The target is an HTH marR-type domain-containing protein from Alphaproteobacteria.

Target sequence: MSNGSAFRNAVLSGTFTYTPRPDPVPADLRMSWGLAVLLLALLYSKGKKSNFQKLQFLAHSVRLPEGREEVRGLLAGQYRPSEVSVRVEPSLNRAVSLAYGLKLVKIERGVSVTLTDSGKTTAEAIAKAGDLLEEELKFLREVAPRVTDILMKRVWRLEDLI

Starting minibinder sequence: SEEEEERRRERRRLRRYYRTFFRVMGIVLKPAIAENPDDEEAKEALNALKASRAEFLKLVEEEDQ

In silico complex, binder last:
Amino acid sequence: MSNGSAFRNAVLSGTFTYTPRPDPVPADLRMSWGLAVLLLALLYSKGKKSNFQKLQFLAHSVRLPEGREEVRGLLAGQYRPSEVSVRVEPSLNRAVSLAYGLKLVKIERGVSVTLTDSGKTTAEAIAKAGDLLEEELKFLREVAPRVTDILMKRVWRLEDLI
Amino acid sequence: SEEEEERRRERRRLRRYYRTFFRVMGIVLKPAIAENPDDEEAKEALNALKASRAEFLKLVEEEDQ
Repeated sequence: MSNGSAFRNAVLSGTFTYTPRPDPVPADLRMSWGLAVLLLALLYSKGKKSNFQKLQFLAHSVRLPEGREEVRGLLAGQYRPSEVSVRVEPSLNRAVSLAYGLKLVKIERGVSVTLTDSGKTTAEAIAKAGDLLEEELKFLREVAPRVTDILMKRVWRLEDLI
Repeated sequence: SEEEEERRRERRRLRRYYRTFFRVMGIVLKPAIAENPDDEEAKEALNALKASRAEFLKLVEEEDQ
């Protein structure tokens, strides 16, 4: 994949324009929001590194105020991981593909995602422009370093795999 | 009315997504251009992004009047 080709196709296609009344949020907008969330989640994770399970959990949890408060309660021990509802966010998968094609992340063994130097610089720039993502940035800064693989196994119910 | 309030909420949400899109994509694209200044496709993408942003800002301004 050439550098930035997926990004260029989305922008250069000429299909992306603001309209006052699009009924669904356009997929490109959801993907770009997912890209911001991805980079911020990695920025605040140990070693600027995470995995798909953690990233999907964070992407789902950050969307709405209720999801953010649910995770804060979970981390505070207010209920068990099995009581948390999670869903895969398809826009995050597209955001990971775009970030990889733009060389903002590395992907190892098909599951581990790490910021490159360029990815770190980009994530920091997004964080500084965070007045558009204030609540999301606050949540990810607080929560991303506290999400563990053990917690993910319980939330995604992977402990039952034999 | 309830319908009018829902439309205002949807408009605010949509504008927030567009502002995020233009800011994030600009931040992402500029390093790509800096690393390869001969990349005409990346320059075209940046110009298209700027034009789309300008149109967006004009439409938002008109909606607020």

All structures and binding effects described here are computed predictions, and none has been measured.

## Candidate 1

The binder mutations R to Q at position 15 and V to A at position 60 together score below the parent sequence, here the starting design. The original residues, one on each binder helix, only graze target Y18. The variant has no reliably predicted binding mode, so neither mutation can be singled out.

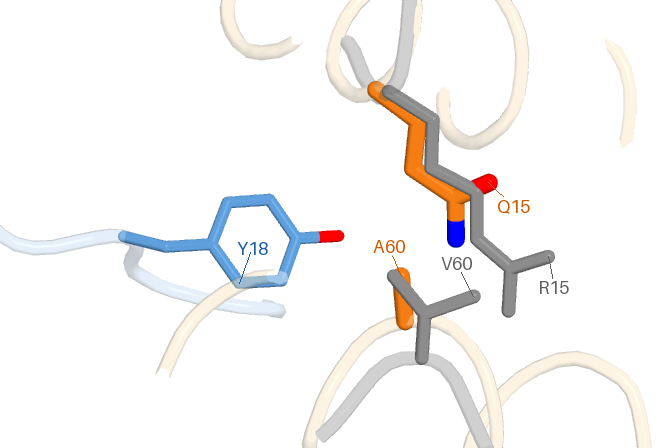
R to Q at position 15 and V to A at position 60 beside target Y18, with old side chains gray, new ones orange and target residues blue. Throughout, dashed lines are the polar contacts of just the one model drawn; the description keeps to bonds found in a majority of the models.

## Candidate 2

With I to M at position 27 and A to S at position 32, the binder scores below the parent sequence. Binder I27 lies against target A125 and I126, a nonpolar patch suited to a branched hydrocarbon, while binder A32 brushes target N3. The variant cannot be placed with confidence. Flexible methionine may fit the patch less well, but the serine could also be responsible.

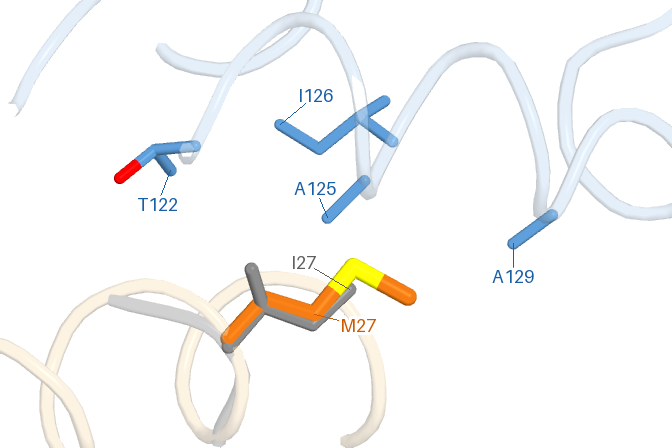
I to M at position 27, with target T122, A125, I126 and A129.

## Candidate 3

Changing D to N at position 64 scores below the parent sequence. Binder D64, near the end of the second helix, has no lasting contact with the target, yet removing its charge leaves the predicted docking uncertain. The contacts offer no explanation.

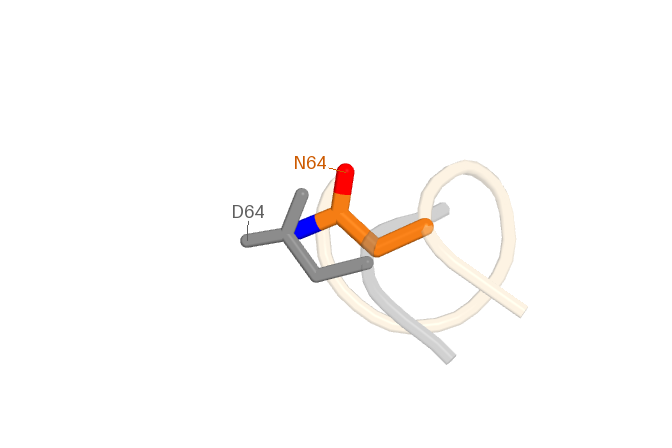
D to N at position 64, with no target residue close enough to draw.

## Candidate 4

E to I at position 62 also scores below the parent sequence. Binder E62 holds no stable target contact, and the variant finds no dependable placement. Isoleucine may suit this stretch of helix less well than glutamate, but that is conjecture.

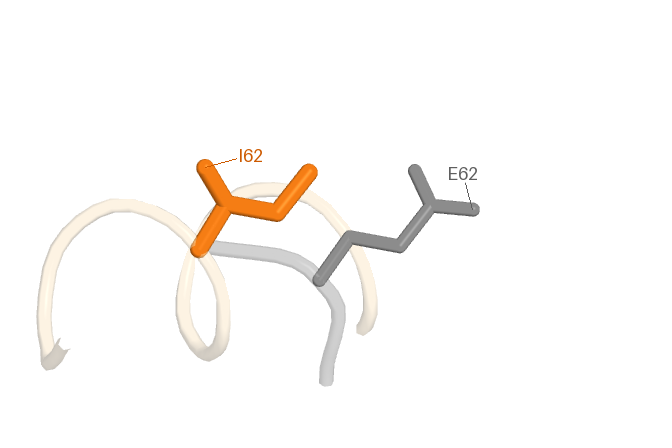
E to I at position 62, with no target residue within drawing range.

## Candidate 5

R to Q at position 15, now paired with Y to E at position 18, scores about level with the parent sequence. Binder Y18 originally rests against target F16, Y18 and L29. The glutamate instead forms a salt bridge with target R30 and a hydrogen bond to target S32, while binder Q15 loses the arginine's faint contact. The binder sits differently, so this looks like an alternative arrangement rather than glutamate fitting the tyrosine's site. The parent sequence stays.

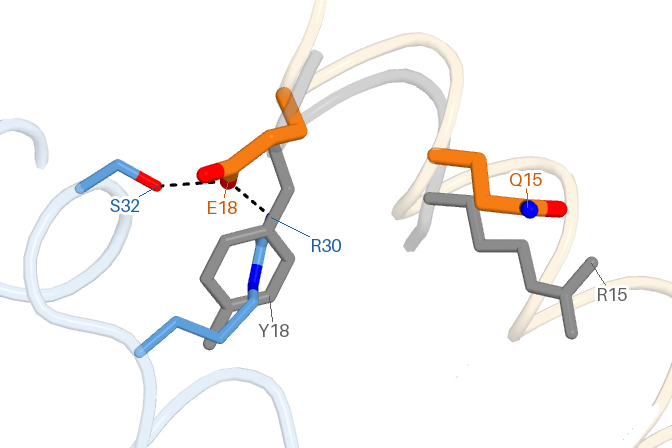
Y to E at position 18 and R to Q at position 15, with target R30 and S32 and the old binder laid onto the new pose.

## Candidate 6

The combination of Y to K at position 17 and Y to F at position 18 scores below the parent sequence. Binder Y17 covers target V25 and W33, and its neighbor covers target F16, Y18 and L29. The mutations remove one ring and the other's hydroxyl, and no convincing complex emerges. Lysine seems a poor match for such a hydrophobic surface, though its effect is not isolated.

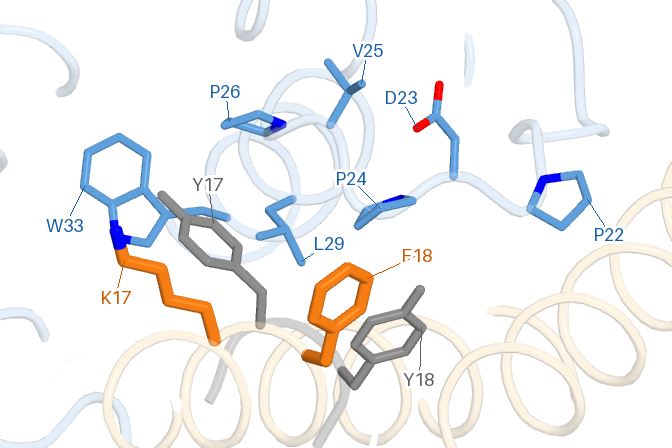
Y to K at position 17 and Y to F at position 18, with target residues including V25, L29 and W33.

## Candidate 7

On its own, Y to A at position 18 scores below the parent sequence. A methyl group cannot span target F16, Y18 and L29 as the tyrosine does, and the binder's placement becomes uncertain. The tyrosine probably helps anchor the original binding mode.

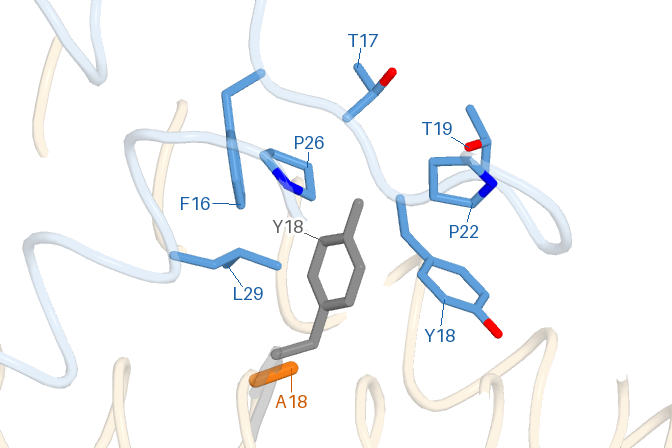
Y to A at position 18, laid onto the earlier design's pose, with target residues including F16, Y18 and L29.

## Candidate 8

R to S at position 23, together with P to Q at position 31, scores above the parent sequence, and both mutations are carried forward. Binder R23 lies across target A129 and L132, whereas the serine just reaches A129. Binder P31 only skims target T122, while the glutamine settles against target T121. Replacing proline may regularize the first helix, and losing arginine may relieve a nonpolar patch of charge. Either could account for the gain.

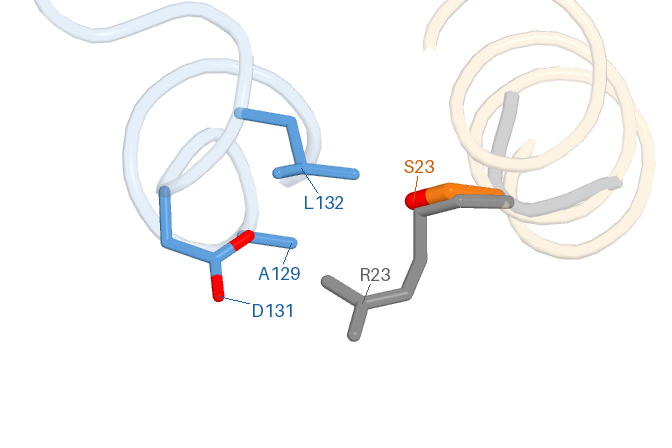
R to S at position 23, with target A129, D131 and L132.

## Candidate 9

Y to I at position 18 with E to H at position 63 scores below the new parent sequence. In the parent, binder Y18 hydrogen-bonds to the backbone of target T17 and touches target Y18 and L29; isoleucine keeps only L29. Binder E63 hydrogen-bonds to target Y18 and meets target P20, while histidine holds neither.

Elsewhere, binder R16 and R19 lose contacts with target L132, although binder S23 gains one there and binder F56 reaches target F16. The lost hydrogen bonds plausibly outweigh the new packing.

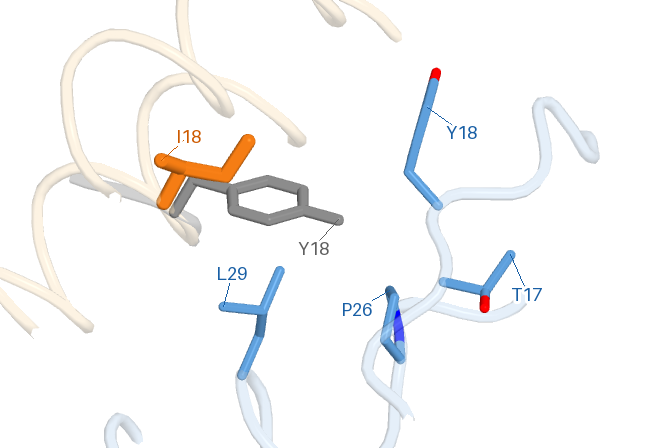
Y to I at position 18, with target T17, Y18, P26 and L29.

## Candidate 10

The single mutation E to L at position 10 scores below the parent sequence. Binder E10 brushes target P22, and leucine brushes target P20 instead. Such marginal contacts explain little, though a hydrophobic side chain may be unwelcome where it has so little to bury against.

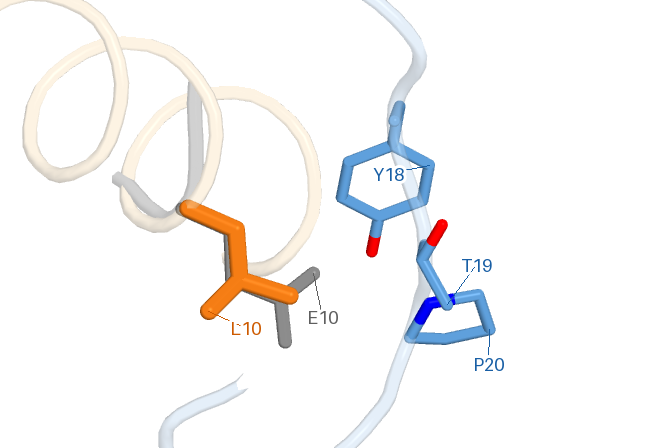
E to L at position 10, with target Y18, T19 and P20 and the old binder laid onto the new pose.

## Candidate 11

L to N at position 14 plus E to D at position 41 scores much the same as the parent sequence and is not retained. Binder L14 leans on target Y18, while asparagine only grazes target Y18 and T19. Binder E41 hydrogen-bonds to target S2 and touches target R8; the shorter aspartate meets target G4, hydrogen-bonds to S5 and forms a salt bridge with R8. Binder Y17 also loses contact with target L29. These shifts may cancel, or each may matter little.

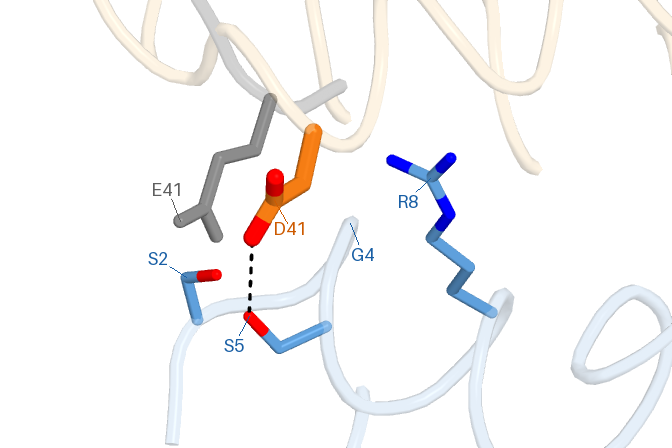
E to D at position 41, with target S2, G4, S5 and R8.

## Candidate 12

Reversing a charge, E to R at position 55 scores on a par with the parent sequence, which stays. Neither side chain engages the target consistently. Binder D39 gains a salt bridge with target R8, and binder A45 and E63 gain contacts with target L12 and Y18 respectively, without evident benefit.

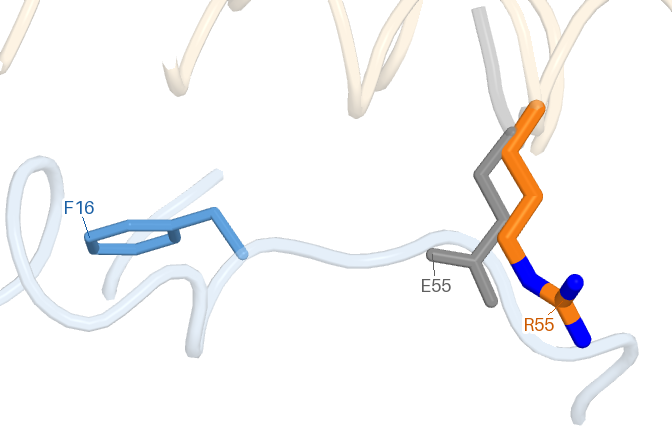
E to R at position 55, with target F16.

## Candidate 13

A binder carrying R to I at position 16 and E to D at position 55 scores below the parent sequence. Binder R16 lies against target W33, hydrogen-bonds to the backbone of L132 and pairs with E136. Isoleucine is shorter, has no side-chain donor and scarcely reaches L132. Binder V24 gains a contact with target I126, but position 55 stays clear of the target, making position 16 the likelier cause.

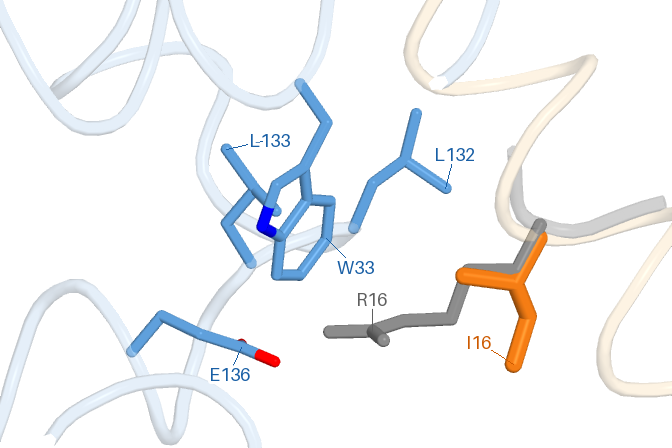
R to I at position 16, with target W33, L132, L133 and E136.

## Candidate 14

Together, I to G at position 27 and L to Y at position 49 score far below the parent sequence. Glycine removes the side chain covering target A125 and I126 and tends to destabilize helices. Tyrosine adds bulk where binder L49 lightly meets target V11 and L12. No trustworthy complex is predicted, and either mutation could be to blame.

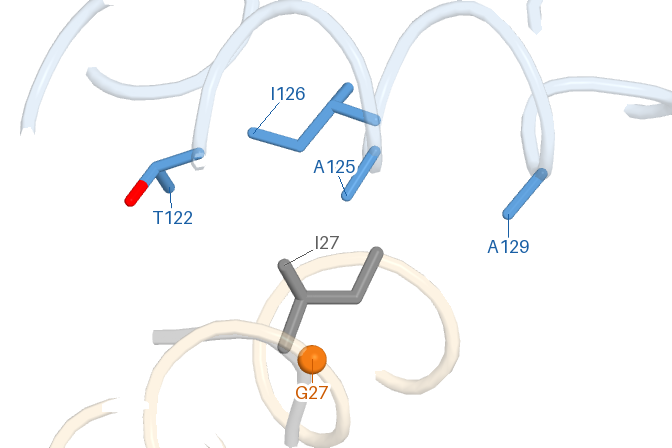
I to G at position 27, laid onto the earlier design's pose, with target T122, A125, I126 and A129.

## Candidate 15

E to F at position 10 with F to M at position 56 scores far below the parent sequence. Binder E10's slight contact with target P22 disappears, as does binder F56's packing against target Y18, and neither replacement finds a steady partner. Binder R16 and E63 lose their hydrogen bonds to target L132 and Y18, and binder Q31 leaves target T121. The whole interface appears to loosen, perhaps through loss of the aromatic contact, though position 10 may contribute.

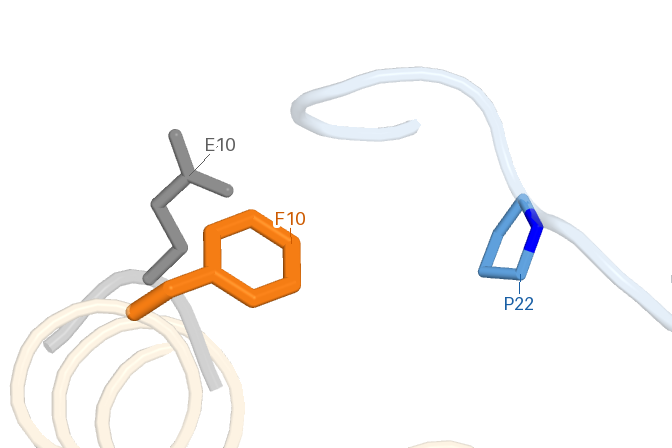
E to F at position 10, with target P22.

## Candidate 16

R to E at position 13 and F to H at position 21 jointly score above the parent sequence, and both are kept. Binder R13 has no persistent target contact, and the glutamate only brushes target V25. Binder F21 sits against target V11, L29 and S32. Histidine gives up V11, keeps the other two and adds a hydrogen bond to S32. A polar ring may suit this partly polar site, though glutamate could also help by easing repulsion in an arginine-rich helix.

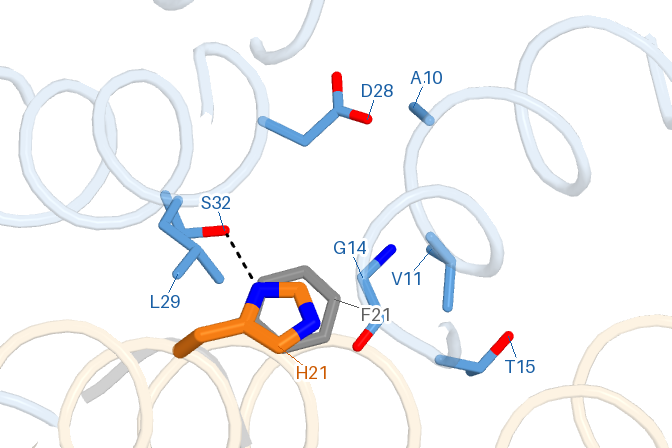
F to H at position 21, with target residues including V11, L29 and S32.

## Candidate 17

With R to W at position 16 alone, the binder scores above the parent sequence, and the mutation is carried forward. Arginine offers a hydrogen bond to the backbone of target L132 and a salt bridge with target E136. Tryptophan preserves the hydrogen bond and spreads across target W33, L132, L133 and E136. The salt bridge is evidently dispensable. Taken with the isoleucine variant, this suggests the site favors a large side chain that can donate a hydrogen bond.

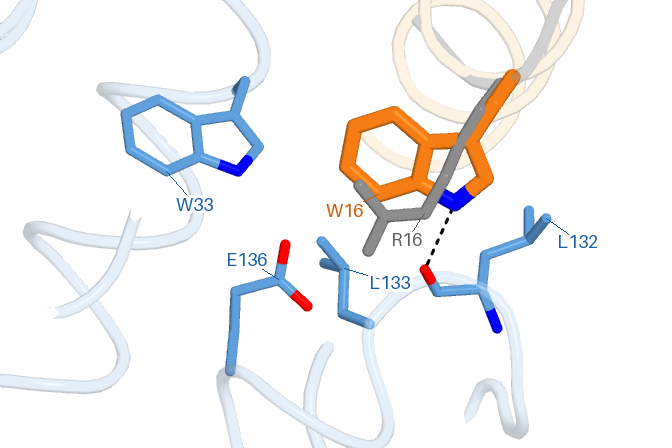
R to W at position 16, with target W33, L132, L133 and E136.

## Candidate 18

L to E at position 14 scores about even with the parent sequence and is not adopted. Glutamate rests on target Y18 as leucine does, presumably through its methylene groups. As the asparagine variant also suggests, this binder position seems to tolerate polar residues.

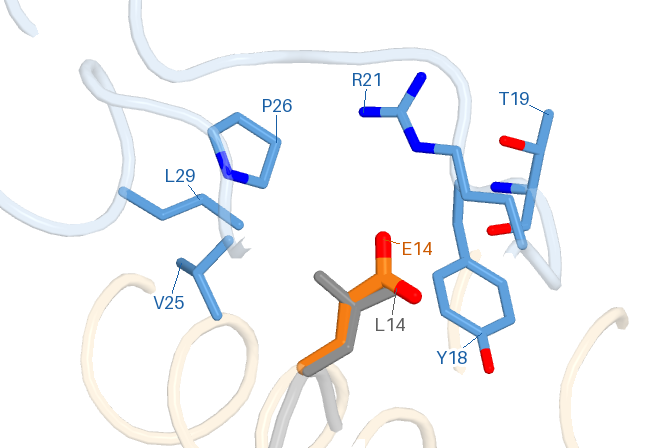
L to E at position 14, with target residues including Y18, T19 and R21.

## The resulting design

Candidate 17 is the best overall, scoring far above the starting design with a confidently predicted interface. It carries R to E at position 13, R to W at position 16, F to H at position 21, R to S at position 23 and P to Q at position 31.

Final sequence: SEEEEERRRERRELRWYYRTHFSVMGIVLKQAIAENPDDEEAKEALNALKASRAEFLKLVEEEDQ

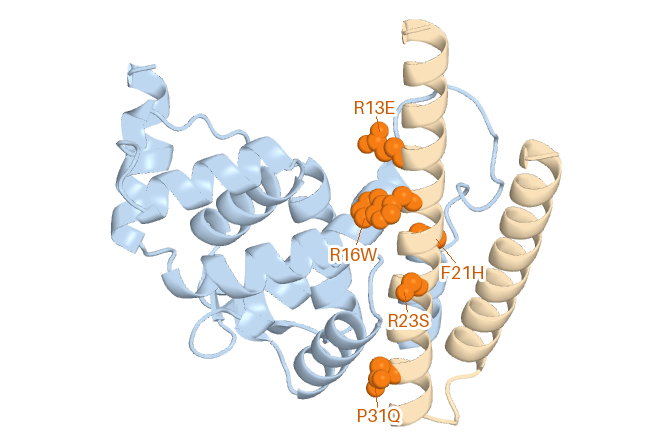
The final complex, with the target pale blue, the binder pale orange and side chains that differ from the start as orange spheres.

## What the target favors

The predictions favor a first helix that combines broad packing with well-placed hydrogen bonds. The clearest preferences are tryptophan at binder position 16, covering target W33 and L133 while bonding to the L132 backbone, and tyrosine at 18, meeting target L29 and the T17 backbone. Paired mutations give weaker support for tyrosine at 17, a polar ring at 21 beside target S32, isoleucine at 27 against target A125 and I126, and serine at 23 with glutamine at 31.

On the second helix, binder F56, L59 and V60 supply nonpolar contacts around target Y18, and binder E63 accepts its hydrogen bond. Acidic binder residues 41 and 44 meet the target's polar N-terminal stretch, including R8. Binder positions 14 and 55 appear tolerant.

The predictions disfavor smaller aliphatic residues at binder positions 16 and 18, hydrophobic residues at 10 and, less certainly, replacement of I27 or F56. Even residues without steady target contacts need care, since removing the acids at binder positions 62 and 64 each makes the predicted complex less convincing.